# Side-chain changes in a nanobody against the molybdopterin synthase sulfur carrier subunit

The starting design was a 121-residue nanobody (VHH) that could not be placed with confidence on its target, the molybdopterin synthase sulfur carrier subunit from Gammaproteobacteria.

Target sequence: MIRILYFARLREQLQTDSERLELPADITDIAALSRLLRARGGVWEEAFSGPTLMSAVNQEVANPDTAIADGDEVAFFPPVTGG

Starting design: QVQLVESGGGLVQAGGSLRLSCAASGFTISGKTTGWYRQAPGKQRELVAAIIEGDQPVYADFVKGRFTISRGNAKNTVYLQMNSLSVEDTAVYYCATILLDEYGADEVAYWGQGTQVTVSS

Backbone model:
Amino acid sequence: MIRILYFARLREQLQTDSERLELPADITDIAALSRLLRARGGVWEEAFSGPTLMSAVNQEVANPDTAIADGDEVAFFPPVTGG
Amino acid sequence: QVQLVESGGGLVQAGGSLRLSCAASGFTISGKTTGWYRQAPGKQRELVAAIIEGDQPVYADFVKGRFTISRGNAKNTVYLQMNSLSVEDTAVYYCATILLDEYGADEVAYWGQGTQVTVSS
């Protein structure tokens, strides 16, 4: 199980600041997690289909290929560099 | 007018320390996502550290515990304490913040003009 944190506009769009998620076996990195969340549709699809979001795993900036595992804390937030 | 002004850069010997300041005006820095970026000659600008809502810090992997980002709300300022500096840290350091527009629909990035950090060996 992982904990996901949503910040700034993302938190407002999704109307939640966090959730716990049991990872499906095939979700092993940030890119896969992002696709899973986007597949929820609605505001989730809009939030995760737009401009590239930044992510962090356990407070370290991550890439789409960064691995995630049980017990990790994953943050999603808008790019600091804008747009 | 939203403005960010970096200070605290300069010339320092390898192994030394500097503290950068990013003074904000025209808005309250408390609660905002603010980050430090750097750009060395011939390289793309890269994230160094950011402080997110709730004072959550995030760091680039190359920081390796040497830098600490913090927020001084009383001075409307974000700081970057840089320790154990090496020649590879030589760059122009920029502060940037993300603000939502009046309706919360768009994010707008504001950048400072940068402060030079030069590490000599």

Every structure and every effect on binding described here was a computational judgment drawn from a predicted interface, not a measurement. Each candidate made one change to the running best, which at first was the starting design. Residues are numbered sequentially along each chain, without an antibody numbering scheme.

## Valine in place of Gln56

With valine in place of Gln56 in CDR2, the candidate was predicted to be about as good a binder as the running best. Exchanging a polar amide for a small hydrophobic side chain left the pose uncertain, and the change was not kept.

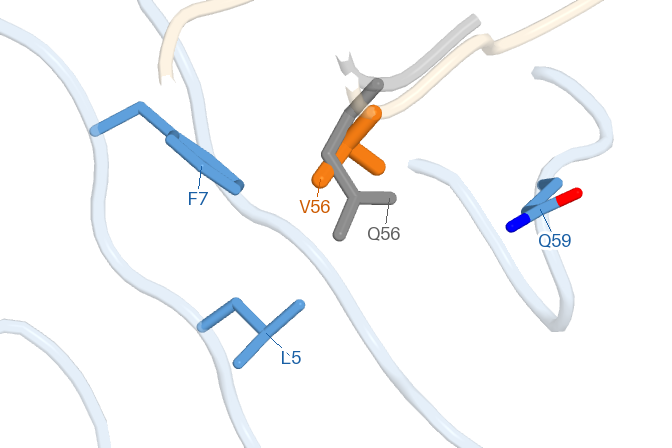
Valine (orange) in place of Gln56 (gray), with target residues Leu5, Phe7 and Gln59 in blue. Only one of the repeated predictions is pictured each time, with dashes for its possible hydrogen bonds; a bond that most other predictions lack is treated as absent in the text.

## Arginine in place of Gly35

If arginine took the place of Gly35 in CDR1, the nanobody was expected to bind worse. This put a long, charged side chain where there had been none, but neither version had a reliable pose to explain the loss. Glycine stayed.

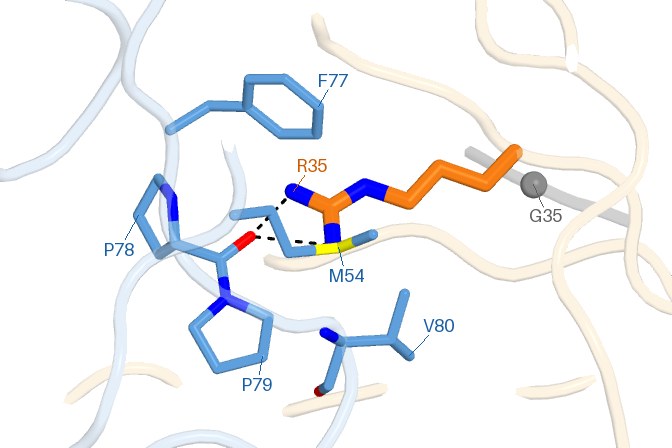
Arginine in place of Gly35, with target Met54, Phe77, Pro78, Pro79 and Val80.

## Isoleucine in place of Glu53

Isoleucine in place of Glu53 seemed to leave predicted affinity lower. The change removed a negative charge from CDR2, though with the docking unresolved before and after, no particular contact could be blamed. Glutamate was retained.

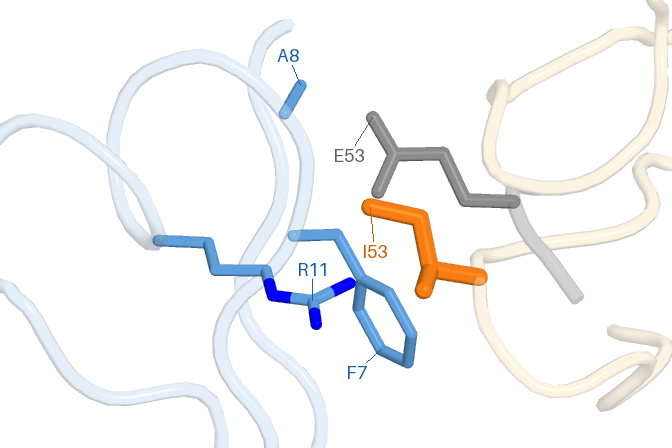
Isoleucine in place of Glu53, with target Phe7, Ala8 and Arg11.

## Histidine in place of Val58

For this binder, histidine in place of Val58 hindered modelled binding. A compact hydrophobic residue in CDR2 became a larger, more polar ring. Neither complex was defined well enough to interpret, and the starting design remained the running best.

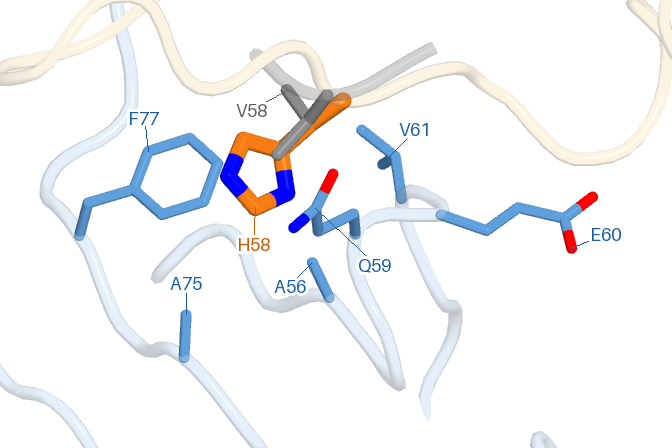
Histidine in place of Val58, with target residues including Ala56, Val61 and Phe77.

## Glutamine in place of Ala109

The variant with glutamine in place of Ala109 was computed to bind about as well as the running best. The longer, polar side chain in CDR3 did not settle how the nanobody sat, and it was set aside.

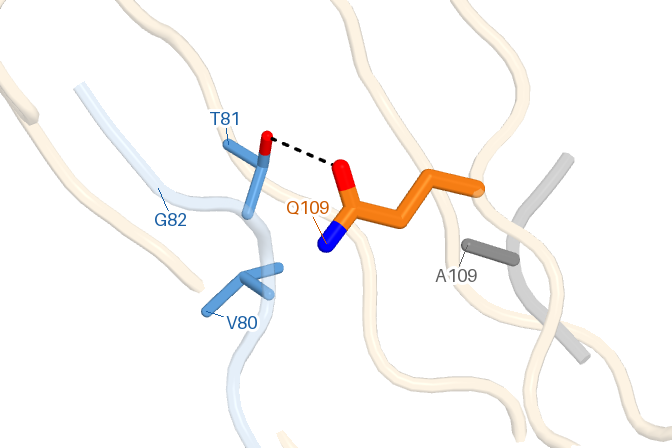
Glutamine in place of Ala109, with target Val80, Thr81 and Gly82.

## Lysine in place of Ala50

When lysine was put in place of Ala50 in CDR2, the nanobody was predicted to bind worse. Lysine needs much more room than alanine and is costly to bury, but without a trustworthy pose the cause stayed open. Alanine was kept.

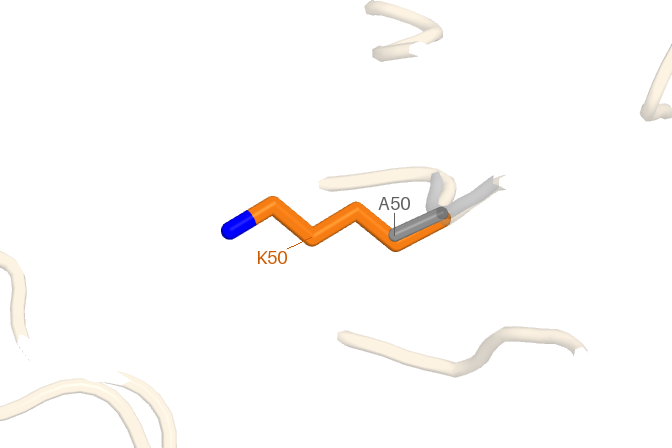
Lysine in place of Ala50, with the old binder laid onto the new pose and no target residue near enough to draw.

## Phenylalanine in place of Gln56

Phenylalanine in place of Gln56 left predicted affinity far higher. The previously unplaced nanobody now had a defined pose, with the new CDR2 ring lying against target Leu5, Phe7, Gln59, Glu73 and Ala75, a patch formed mostly by strands.

Valine had made little difference here, so hydrophobic character alone was apparently insufficient. A broad aromatic face probably spanned the patch as a short side chain could not. This candidate became the running best.

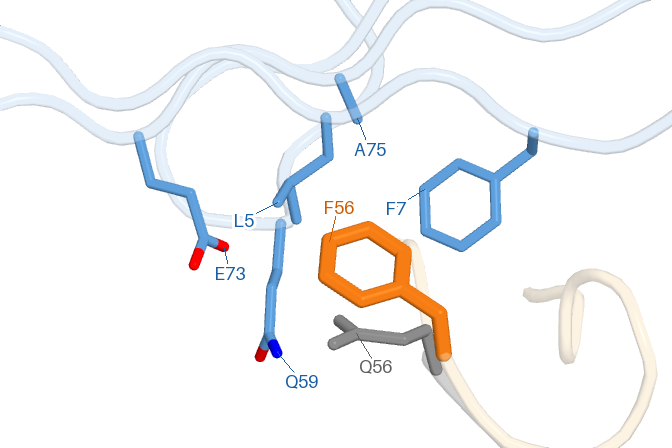
Phenylalanine in place of Gln56, with target Leu5, Phe7, Gln59, Glu73 and Ala75.

## Isoleucine in place of Tyr59

Isoleucine in place of Tyr59 in CDR2 hindered predicted binding. Either residue made backbone-to-backbone hydrogen bonds with target Gln59 and Val61, and the variant even added a salt bridge from binder Lys64 to target Glu60. The contacts therefore did not explain the decline. Tyrosine stayed.

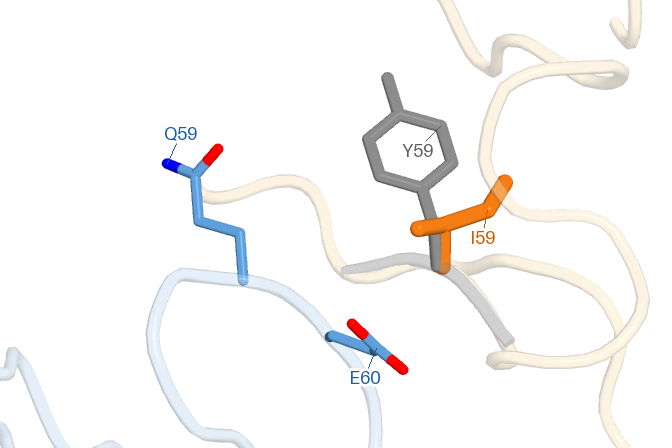
Isoleucine in place of Tyr59, with target Gln59 and Glu60.

## Threonine in place of Val58

The candidate with threonine in place of Val58 was modelled as a far worse binder than the running best and was dropped. Valine had nestled among target Ala56, Gln59, Val61 and Phe77. Threonine hydrogen-bonded to the backbone of target Gln59 but kept its packing only with Val61, while binder Phe56 lost touch with target Glu73.

The two side chains are nearly the same size, which suggested that polarity was the problem in this largely nonpolar site. The earlier histidine result fitted that reading.

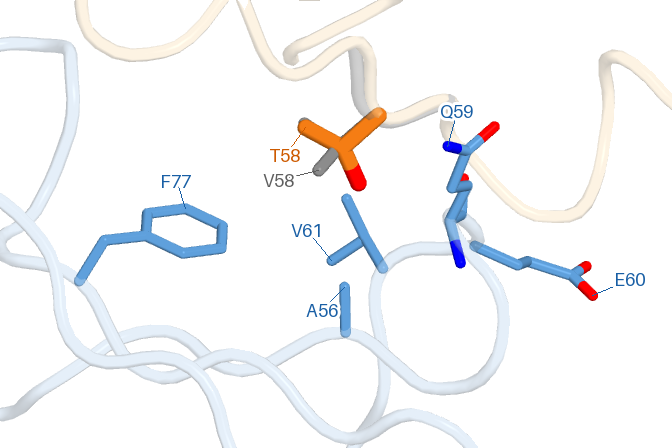
Threonine in place of Val58, with target Ala56, Gln59, Glu60, Val61 and Phe77.

## Phenylalanine in place of Asp106

With phenylalanine in place of Asp106 in CDR3, the nanobody was expected to bind better. Aspartate had made no lasting contact, whereas the ring rested on target loop residues Ala8, Pro78 and Val80. Binder Ile52 also reached target Val80, and binder Val108 reached target Gly82. In exchange, binder Val58 left target Ala56, and binder Ala109 and Trp111 left target Thr81.

Covering the nonpolar loop surface plausibly outweighed those losses. The change joined Phe56 in the running best.

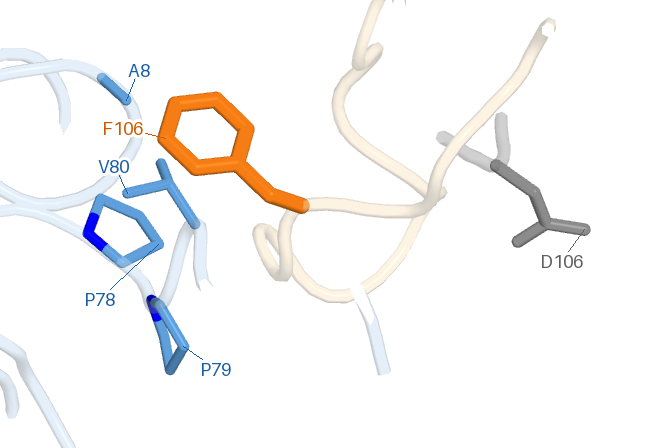
Phenylalanine in place of Asp106, with the old binder laid onto the new pose, beside target Ala8, Pro78, Pro79 and Val80.

## Aspartate in place of Tyr59

Aspartate in place of Tyr59 appeared to leave computed affinity lower. The backbone hydrogen bonds to target Gln59 and Val61 survived, and binder Val58 gained contact with target Gln59, but the new carboxylate sat near target Glu60. Repulsion may have contributed. Since uncharged isoleucine had also fared worse, something about tyrosine itself probably mattered too, and it was retained.

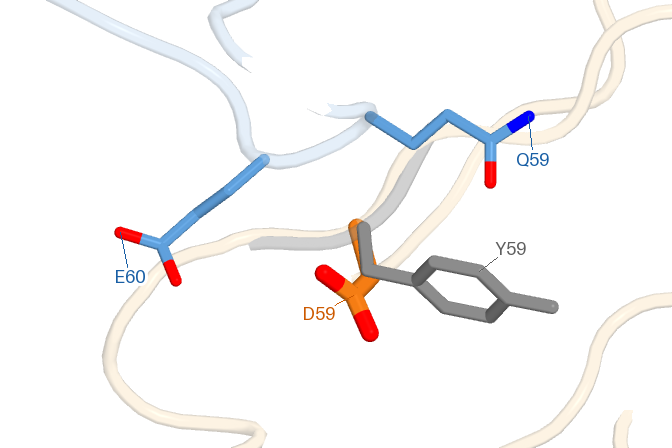
Aspartate in place of Tyr59, with target Gln59 and Glu60.

## Asparagine in place of Leu100

Asparagine in place of Leu100 in CDR3 was predicted to hinder binding. Leucine had only grazed target Ala8, and asparagine had no consistent partner. The larger effect was indirect: binder Phe106 came away from target Ala8, Pro78 and Val80, although binder Trp111 regained target Thr81. Leucine, which may have been propping up the Phe106 ring, was kept.

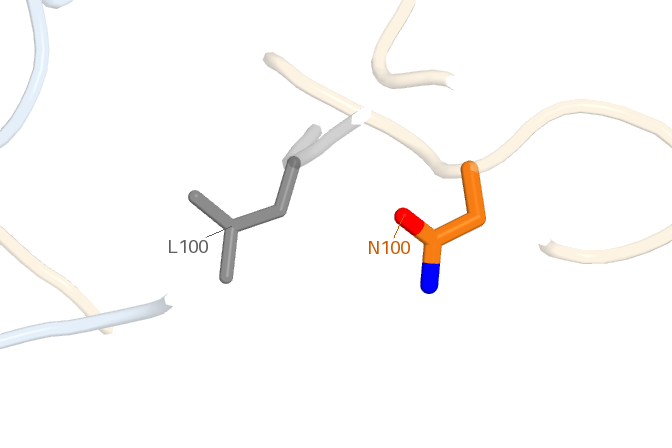
Asparagine in place of Leu100, with the old binder laid onto the new pose and no target residue near enough to draw.

## Tryptophan in place of Phe56

The variant with tryptophan in place of Phe56 was predicted to be about as good a binder as the running best. The indole still covered target Leu5, Phe7, Gln59 and Ala75, extended to target Ala56, and traded packing on target Glu73 for a hydrogen bond. The patch seemed to accept either aromatic residue without rewarding the larger one, so phenylalanine stayed.

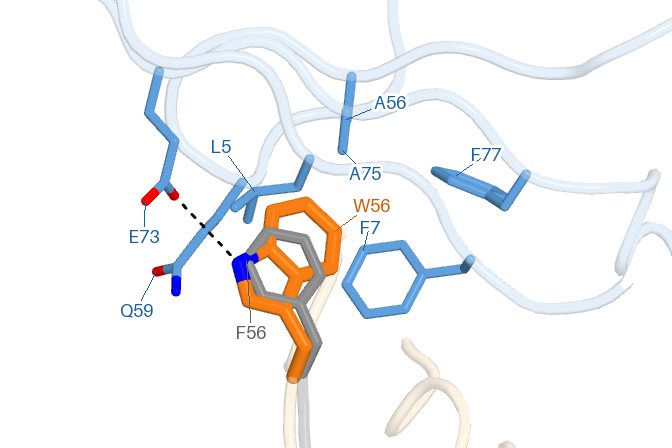
Tryptophan in place of Phe56, with target residues including Leu5, Phe7, Ala56 and Glu73.

## Leucine in place of Ile98

When leucine took the place of Ile98 in CDR3, the nanobody was computed to bind better. Both isomers pressed against target Val80, so the contacts offered no explanation. Moving the branch point away from the backbone might have eased the fit, but that was conjecture. Leu98 was carried forward alongside Phe56 and Phe106.

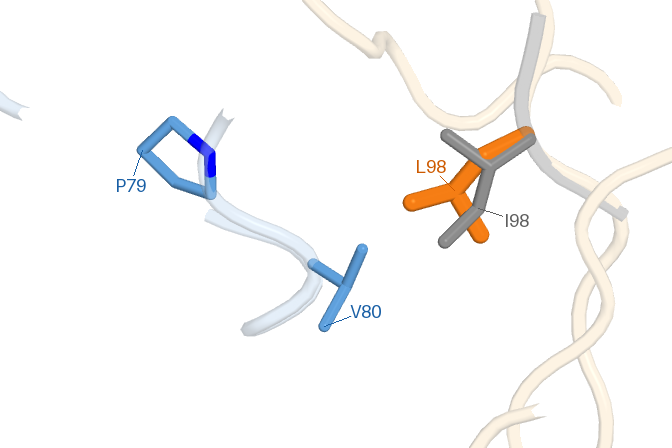
Leucine in place of Ile98, with target Pro79 and Val80.

## Glutamate in place of Leu98

Glutamate in place of Leu98 left modelled affinity far lower. Where leucine had sat against target Val80, glutamate only brushed Pro79, Val80 and Thr81. The binder's framework loosened too, as Tyr37 lost its packing with target Thr81 and Gly82, and Leu47 with target Val80. Binder Val58 gained target Gln59, but binder Asp61 came close to the like-charged target Glu60.

A carboxylate prefers water, and probably disrupted the hydrophobic cluster holding the target's C-terminal tail. Leucine remained.

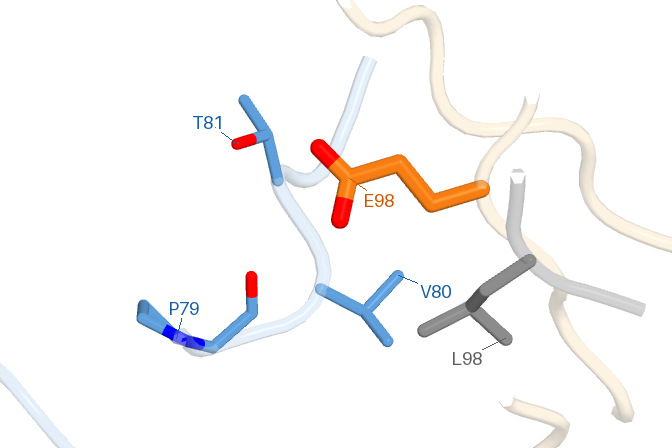
Glutamate in place of Leu98, with target Pro79, Val80 and Thr81.

## Methionine in place of Ile52

Methionine in place of Ile52 in CDR2 was roughly neutral for predicted binding. It kept isoleucine's contacts with target Phe7 and Phe77 but gave up target Val80, which binder Ala50 now touched. Binder Glu53 shifted its packing from target Ala8 to Phe7. These gains and losses may have cancelled, and the running best was unchanged.

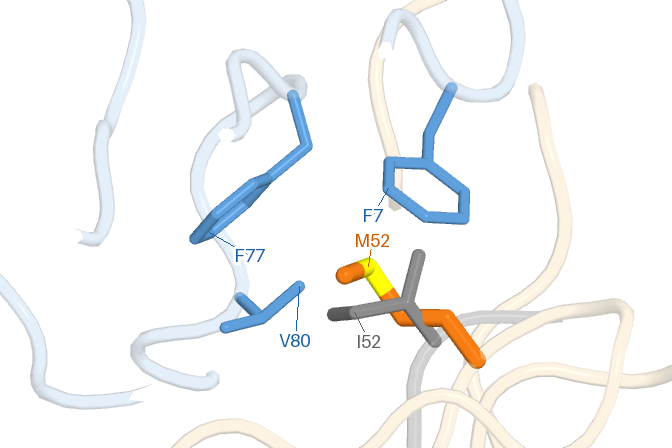
Methionine in place of Ile52, with target Phe7, Phe77 and Val80.

## Asparagine in place of Thr33

With asparagine in place of Thr33 in CDR1, the candidate was a worse predicted binder than the running best. Threonine's light touch on target Val80 disappeared. Binder Tyr37 moved its hydrogen bond from the backbone of target Val80 to that of Thr81, binder Ile52 lost target Val80, and binder Val58 lost target Val61.

New packing of binder Glu53 on target Phe7 and binder Tyr59 on target Gln59 apparently did not compensate. Threonine may have helped position its neighbours, and it stayed.

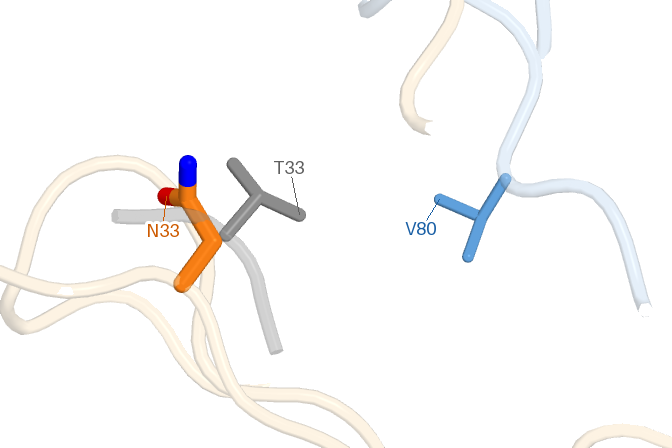
Asparagine in place of Thr33, with target Val80.

## The final design

The best design overall carried phenylalanine in place of Gln56, leucine in place of Ile98 and phenylalanine in place of Asp106. It was predicted to bind far better than the starting design, with a confidently modelled interface.

Final sequence: QVQLVESGGGLVQAGGSLRLSCAASGFTISGKTTGWYRQAPGKQRELVAAIIEGDFPVYADFVKGRFTISRGNAKNTVYLQMNSLSVEDTAVYYCATLLLDEYGAFEVAYWGQGTQVTVSS

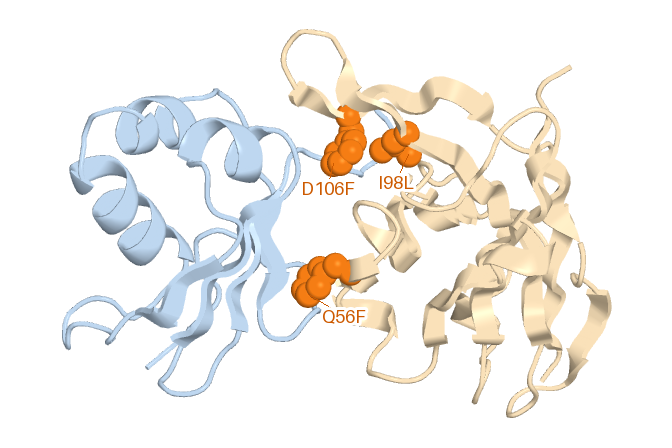
The whole final complex, with the target pale blue, the binder pale orange and the side chains that differ from the start as orange spheres.

## What this target wants from a binder

The predictions favored hydrophobic coverage of the target's strands by CDR2. Binder position 56 did best with an aromatic ring over target Leu5, Phe7 and Ala75, with phenylalanine and tryptophan about equal. Position 58 favored nonpolar valine against target Ala56, Val61 and Phe77, while position 52 accepted isoleucine or methionine against target Phe7 and Phe77.

They also favored a nonpolar enclosure for target Val80, formed by binder Leu47, Ile52, Leu98 and Phe106. Leucine outperformed isoleucine at 98, and the ring at 106 additionally covered target Ala8 and Pro78. Binder Tyr37, Val108 and Trp111 met the tail at target Gly82, though these positions were never varied.

Polar contacts completed the modelled interface. Binder Glu53 formed a salt bridge with target Arg11 and a hydrogen bond to the backbone of target Ala8, which may explain why isoleucine fared worse there. Binder Tyr59 paired its backbone with target Gln59 and Val61, and was preferred over replacements that kept the same bonds.

The predictions argued most strongly against a hydroxyl at binder position 58 and a negative charge at 98. They also disfavored long, positively charged residues at 35 and 50, an added acid beside target Glu60, and asparagine in place of Thr33 or Leu100, residues that hardly touched the target yet appeared to support those that did.